The target is a quercetin dioxygenase-like cupin family protein from Actinomycetes.

Target sequence: MDTTVITNATADAFAMPNTRAVPVATGADTGDGWEALELTLQPGAASPPHTLSADKVFYLADGVLEVEVDGATHTLGAGDVARIPAGIVHRYRNASDASARLLVLVTGATQVSFLRGMGRLGQAGQPEPGAVAEHAAAHGVRIMTPAG

Starting nanobody, numbered sequentially rather than by an antibody scheme: EVQLVESGGGLVQPGGSLRLSCAASGFTFSNGSIAWFRQAPGKEREGVSGIRLFYGVTYYADSVKGRFTISSDNAKNTVYLQMNSLRPEDTAVYYCARDVYLRSNPWDPSYYDYWGKGTLVTVSS

The two are predicted to dock like this:
Amino acid sequence: MDTTVITNATADAFAMPNTRAVPVATGADTGDGWEALELTLQPGAASPPHTLSADKVFYLADGVLEVEVDGATHTLGAGDVARIPAGIVHRYRNASDASARLLVLVTGATQVSFLRGMGRLGQAGQPEPGAVAEHAAAHGVRIMTPAG
Amino acid sequence: EVQLVESGGGLVQPGGSLRLSCAASGFTFSNGSIAWFRQAPGKEREGVSGIRLFYGVTYYADSVKGRFTISSDNAKNTVYLQMNSLRPEDTAVYYCARDVYLRSNPWDPSYYDYWGKGTLVTVSS
């Protein structure tokens, strides 16, 4: 992994719906061992319930974030952490009226490219049927379907 | 303001078909989910089907799987419920409802902040 410093002026940011993402470390930087991103979540930003094939850590740097892990809902404030093992169903939402800043660490090398693709799919408004699920599956992400 | 307007209800014989529409306005259409609920006389409101719009995730109550299909038309900001092979027990007022937060268990009506006024579907011979 090369030595570097990333500032706001040099960040390689990209957009997702209601979310700005900044890669902090990619698989290319870490020999495919782990990745890290900073997410800035606008009010109303939410994920559906999903799992990763990778381990994930959320660190909330600023704001308030609701996180549901394995059916239990938690409210994180600045400095709080959620650890989410591979295969555990989780979701998040910013139910506040201010932005939230979240550092995400994951094992493996799939999540930066996953989120970039989610950003591209969101540029068209609503993606073609199945496109999001196919993209997620290709990156070790399973988006849950509610049971009947 | 968020508005949801249902249409397409009516009287149909058992085995028949109807298509319900839910026209939506006052929000970014792809944001969140839209679900159909129904309420028969003397019964509690129950979930029928829903769609998480951006994600394209569709889901169905077990009682309607294989007979009902939910879809959307983004250009018209409209969600459809195609109801085939209708049965007398499908008789109810059908409501569409919106949730912005993509709840894990979408079947609880209390999670939905915005509701249409409903459209009556009657299935009888």

All structures and binding effects here are computed, not measured, and may be mistaken.

With Y59F+Y101K, predicted affinity fell sharply, and the binder could not be placed reliably. In the starting design, the first baseline, Y59 of CDR2 rested on target P146. Y101 of CDR3 lay against target G44, R93 and A95, and its backbone hydrogen-bonded to R91. A lysine near those arginines may have been repelled, though losing the Y59 hydroxyl could also have mattered.

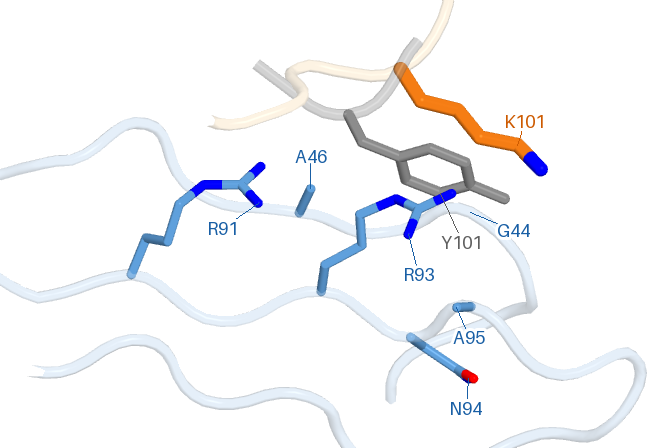
Y101K near target G44, R91, R93 and A95, with the old side chain gray, the new one orange and target residues blue. Each close-up shows one of several predicted models, with close polar atoms joined by dashes; the text follows the consensus of the predictions, so the two can differ.

Y101F+P106D badly underperformed in silico, also giving no dependable pose. Phenylalanine kept the ring at 101 but dropped its hydroxyl. In CDR3, aspartate replaced a rigid proline that had touched target P146, possibly loosening the loop and putting charge on a nonpolar surface.

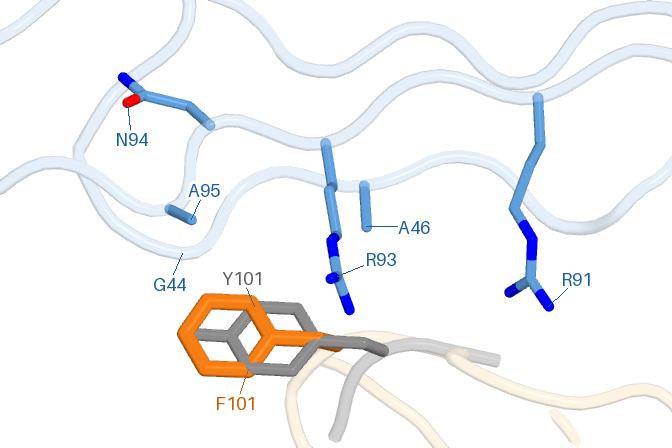
Y101F beside target G44, R91, R93 and A95.

F54S+L102A was predicted to bind far worse, with its placement uncertain. F54 of CDR2 had occupied a hydrophobic patch formed by target M118, L121, G122, P127 and V132. L102 of CDR3 had covered target S47 and P48, with a backbone hydrogen bond to R91. Shrinking both probably left too little nonpolar surface to bury.

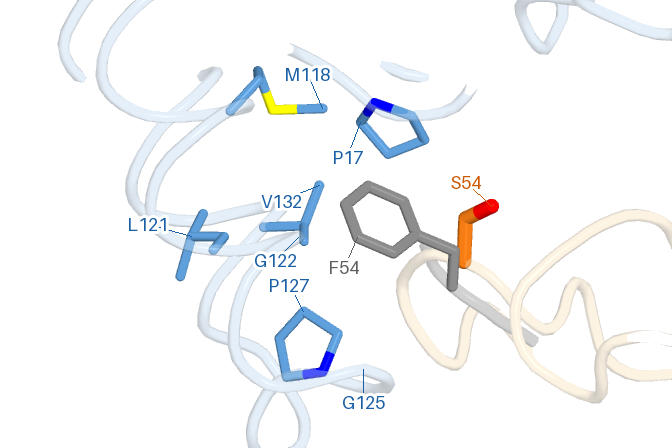
F54S, laid onto the baseline pose, among target M118, L121, P127 and V132.

The modelled interaction got much weaker with L53N+Y55V, and no trustworthy complex emerged. In CDR2, L53 had hydrogen-bonded through its backbone to target Q126, while Y55 had spanned target P48, M118, V132 and I143. Valine was probably too short to bridge those residues, although the asparagine's effect could not be separated.

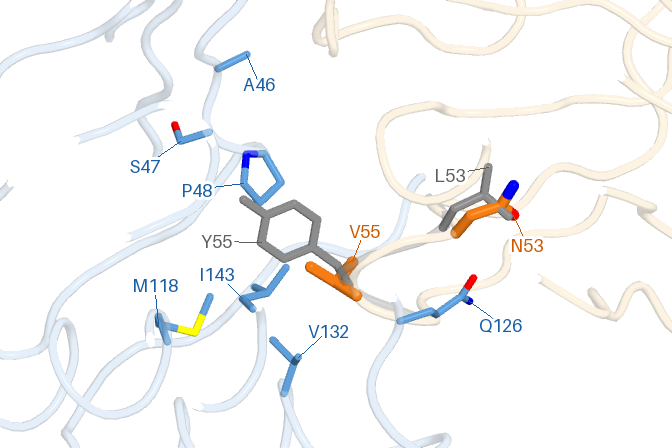
Y55V+L53N, laid onto the baseline pose, near target P48, M118, Q126, V132 and I143.

F54I+Y59D lowered predicted affinity steeply and left the pose unresolved. Isoleucine kept binder position 54 hydrophobic, but its branched shape may have fitted the target's patch poorly. Aspartate at 59 offered a charge where target P146 had met an aromatic ring.

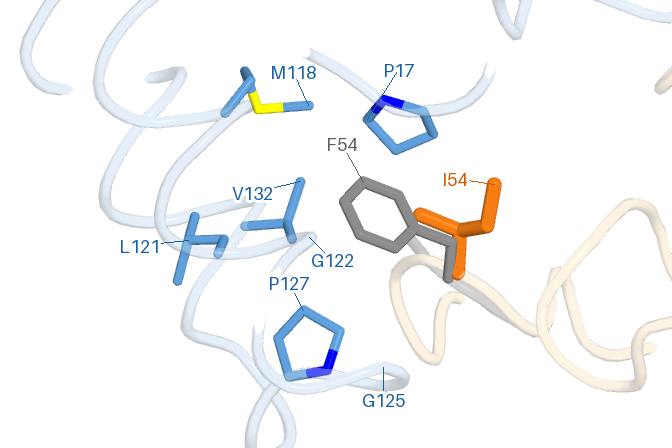
F54I, laid onto the baseline pose, facing target M118, L121, P127 and V132.

R52G+Y101G underperformed by a wide margin in silico and had no reliable placement. R52 of CDR2 had hydrogen-bonded to the backbone of target M144 and leaned on P146. The glycines removed that side chain and the ring at 101, and may have made both loops more flexible.

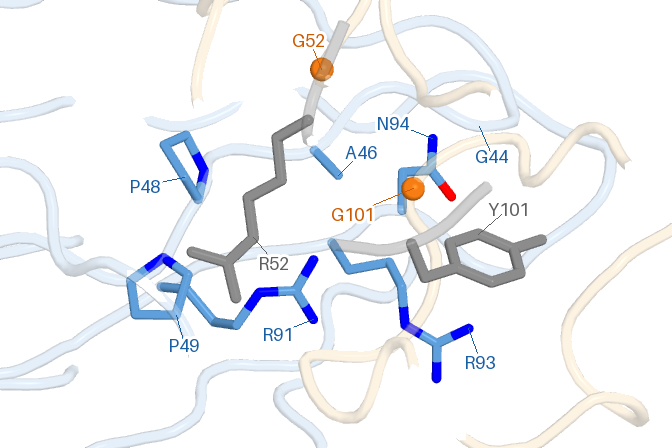
Y101G+R52G with target G44, P48, P49, R91 and R93.

For F54I+Y59V, predicted binding was much worse, again without a credible pose. Even an uncharged residue at binder position 59 did not make F54I workable. That suggested a need for at least one of the two rings, without showing which.

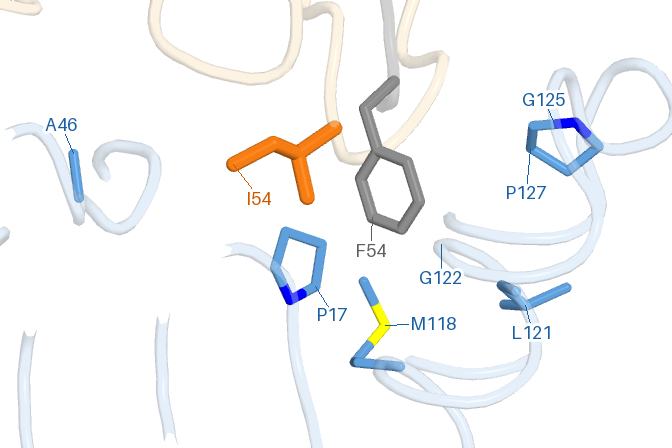
F54I near target M118, L121, G122 and P127.

S30T+P106Q made the modelled interaction far weaker, leaving the binder's position in doubt. S30 of CDR1 had touched target Q126, and threonine added only a methyl group. As with P106D, the proline facing target P146 was gone, which hinted that its ring mattered, though neither variant changed it alone.

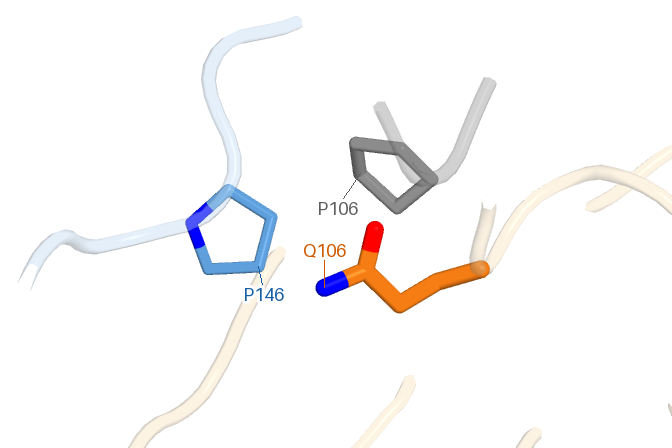
P106Q opposite target P146.

With N31Q+L102M, predicted affinity rose. In CDR1, N31 had grazed target N18, and Q31 brushed G44 as well. M102 kept leucine's contacts with target S47 and P48 and added A46, although the backbone hydrogen bond to R91 disappeared. Flexible methionine may have followed this target loop more closely, but the gain belonged to the pair, which entered the baseline.

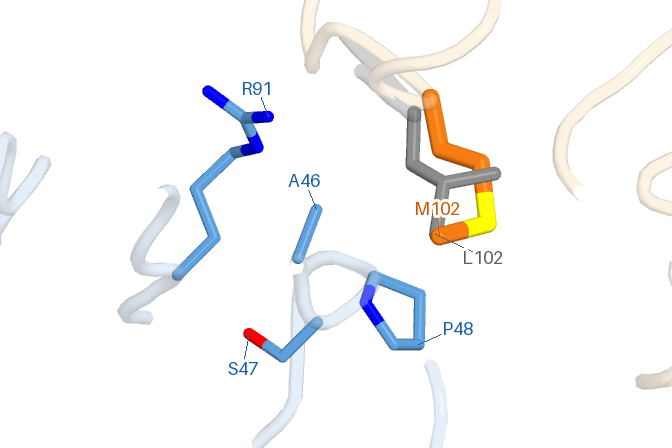
L102M alongside target A46, S47, P48 and R91.

L53V+V100L outperformed that baseline in silico. In CDR3, V100 had scarcely reached target G44, whereas the longer leucine settled against it, plausibly because glycine leaves room for a close approach. V53 made no consistent target contact, losing the backbone hydrogen bond to Q126, but the binder's framework residue N74 gained one to that glutamine. Both substitutions were carried forward.

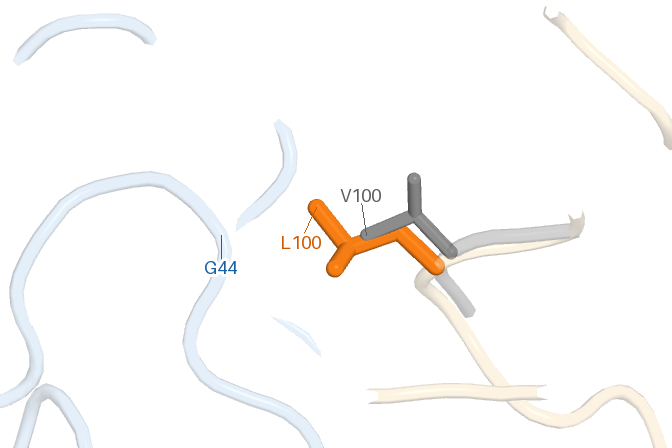
V100L next to target G44.

V53L+Y101F was predicted to bind much worse. Binder position 53 stayed out of steady contact after reverting to leucine. F101 still lay against target G44, R93 and A95, but its backbone hydrogen bond to R91 was lost. That loss may have contributed, though the contacts did not fully explain so large a drop.

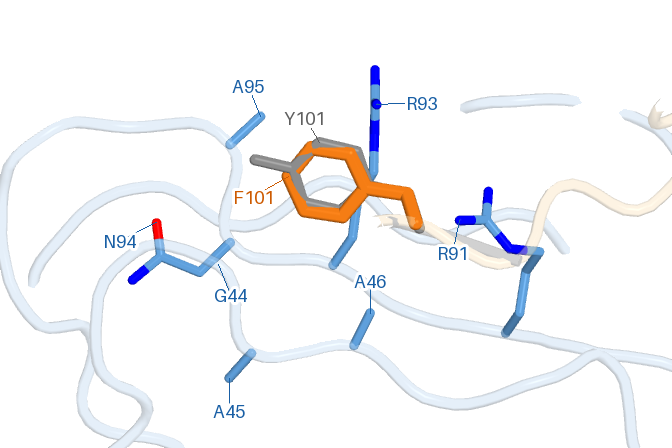
Y101F against target G44, R91, R93 and A95.

The modelled interaction got stronger with Y101S+S104M. S101 gave up target G44 and A95 but kept the R93 contact and the backbone hydrogen bond to R91, so a ring was not essential there. Further along CDR3, S104 had simply hydrogen-bonded to target E68. M104 lay across target P49, E68, V89 and H90 and bonded to E68 through its backbone.

This broader burial may have outweighed the costs. Binder R52 lost its bond to target M144, binder L100 left target G44, and binder R103, already near target R93, came close to the similarly charged R91. The variant became the baseline.

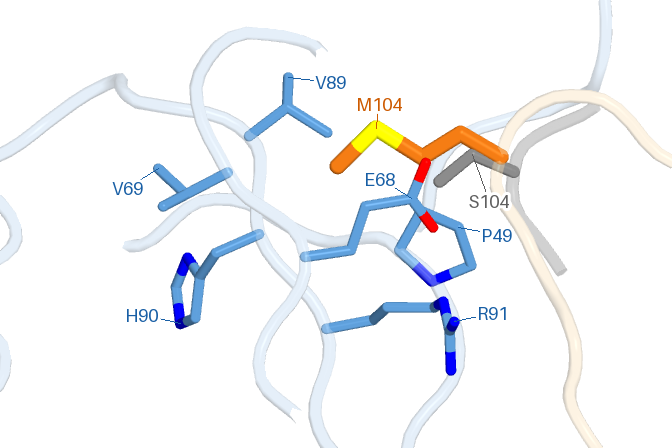
S104M among target P49, E68, V89 and H90.

R52V+Y59L sent predicted affinity far down and yielded no convincing pose. Binder R52 had by then been lying against target P49 and P146, with Y59 also on P146. Both replacements were hydrophobic but shorter, suggesting that reach or shape mattered around these prolines.

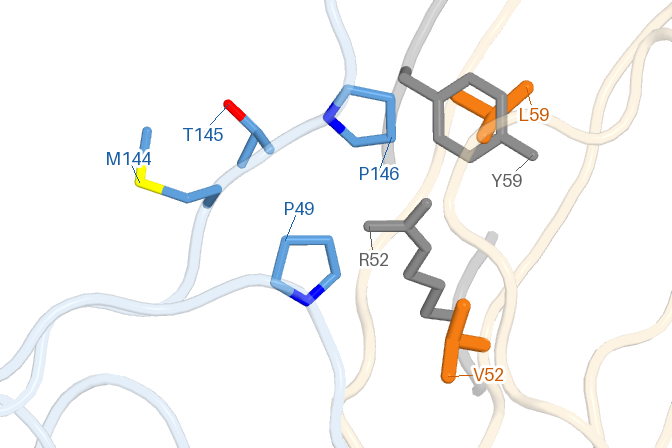
R52V+Y59L near target P49, M144, T145 and P146.

Y55F+W107L underperformed heavily in silico. F55 retained the tyrosine's contacts with target P48, M118, V132 and I143. In CDR3, W107 had hydrogen-bonded to the backbone of target A147, but leucine, which lacks the indole NH, made no lasting contact. Also lost were binder R52's contact with target P146, framework D62's with target G148, and binder M104's bond to target E68. The pattern suggested a loosened hold on the target's C-terminal tail, although Y55F was not tested alone.

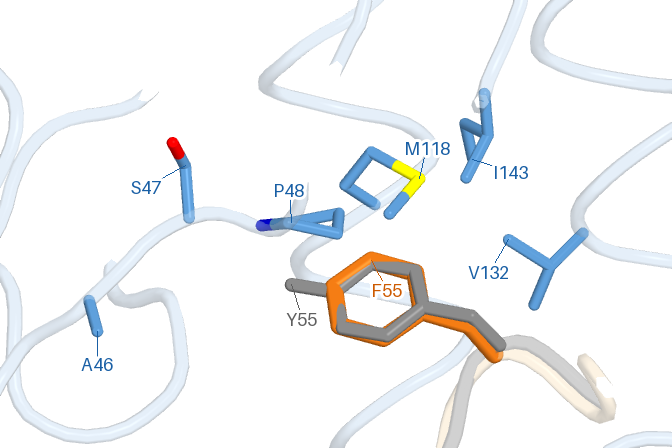
Y55F amid target P48, M118, V132 and I143.

F54L+R103T was predicted to bind far worse. F54 had contacted target L121, G122, P127 and V132, whereas leucine shifted to P17 and M118. R103 had formed a salt bridge with target E66, despite sitting near R91 and R93, while threonine only skimmed target P49, E68 and R91. Binder M104 lost its bond to target E68, and framework S72 gained a backbone hydrogen bond to target Q126. Relieving the repulsion apparently did not make up for the lost interactions.

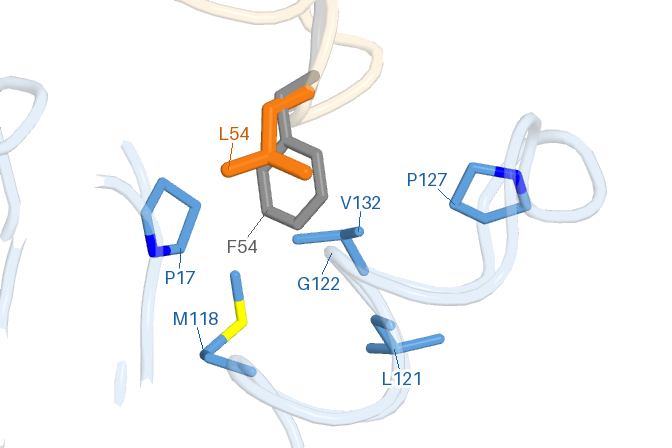
F54L with target P17, M118, L121, P127 and V132.

The best design carried N31Q+L53V+V100L+Y101S+L102M+S104M. It had a confidently modelled interface and was predicted to bind far better than the starting nanobody.

Final sequence: EVQLVESGGGLVQPGGSLRLSCAASGFTFSQGSIAWFRQAPGKEREGVSGIRVFYGVTYYADSVKGRFTISSDNAKNTVYLQMNSLRPEDTAVYYCARDLSMRMNPWDPSYYDYWGKGTLVTVSS

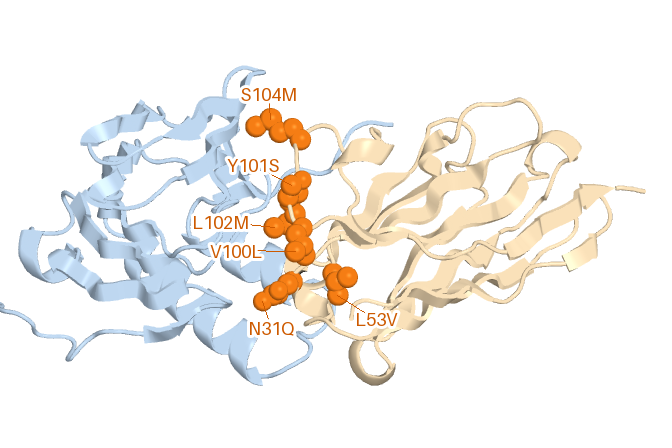
The final complex, with the target pale blue, the binder pale orange and side chains that differ from the start as orange spheres.

Because substitutions came in pairs, the lessons for single positions are inferences. Against this target, the predictions favored aromatic F54 and Y55 on the hydrophobic surface around target M118, L121, V132 and I143. They favored keeping R52, Y59 and P106 around target P146, and W107 bonded to target A147. In CDR3, they favored flexible, nonpolar methionines at 102 and 104, covering target A46 to P49, V89 and H90, and an arginine at 103 paired with target E66. A small serine could serve at binder position 101, where the backbone bond to target R91 persisted, and the framework could supply hydrogen bonds to target Q126. The changes to avoid, by these predictions, were shrinking the CDR2 aromatics, shortening R52, R103 or W107, replacing P106, and placing lysine beside target R91 and R93.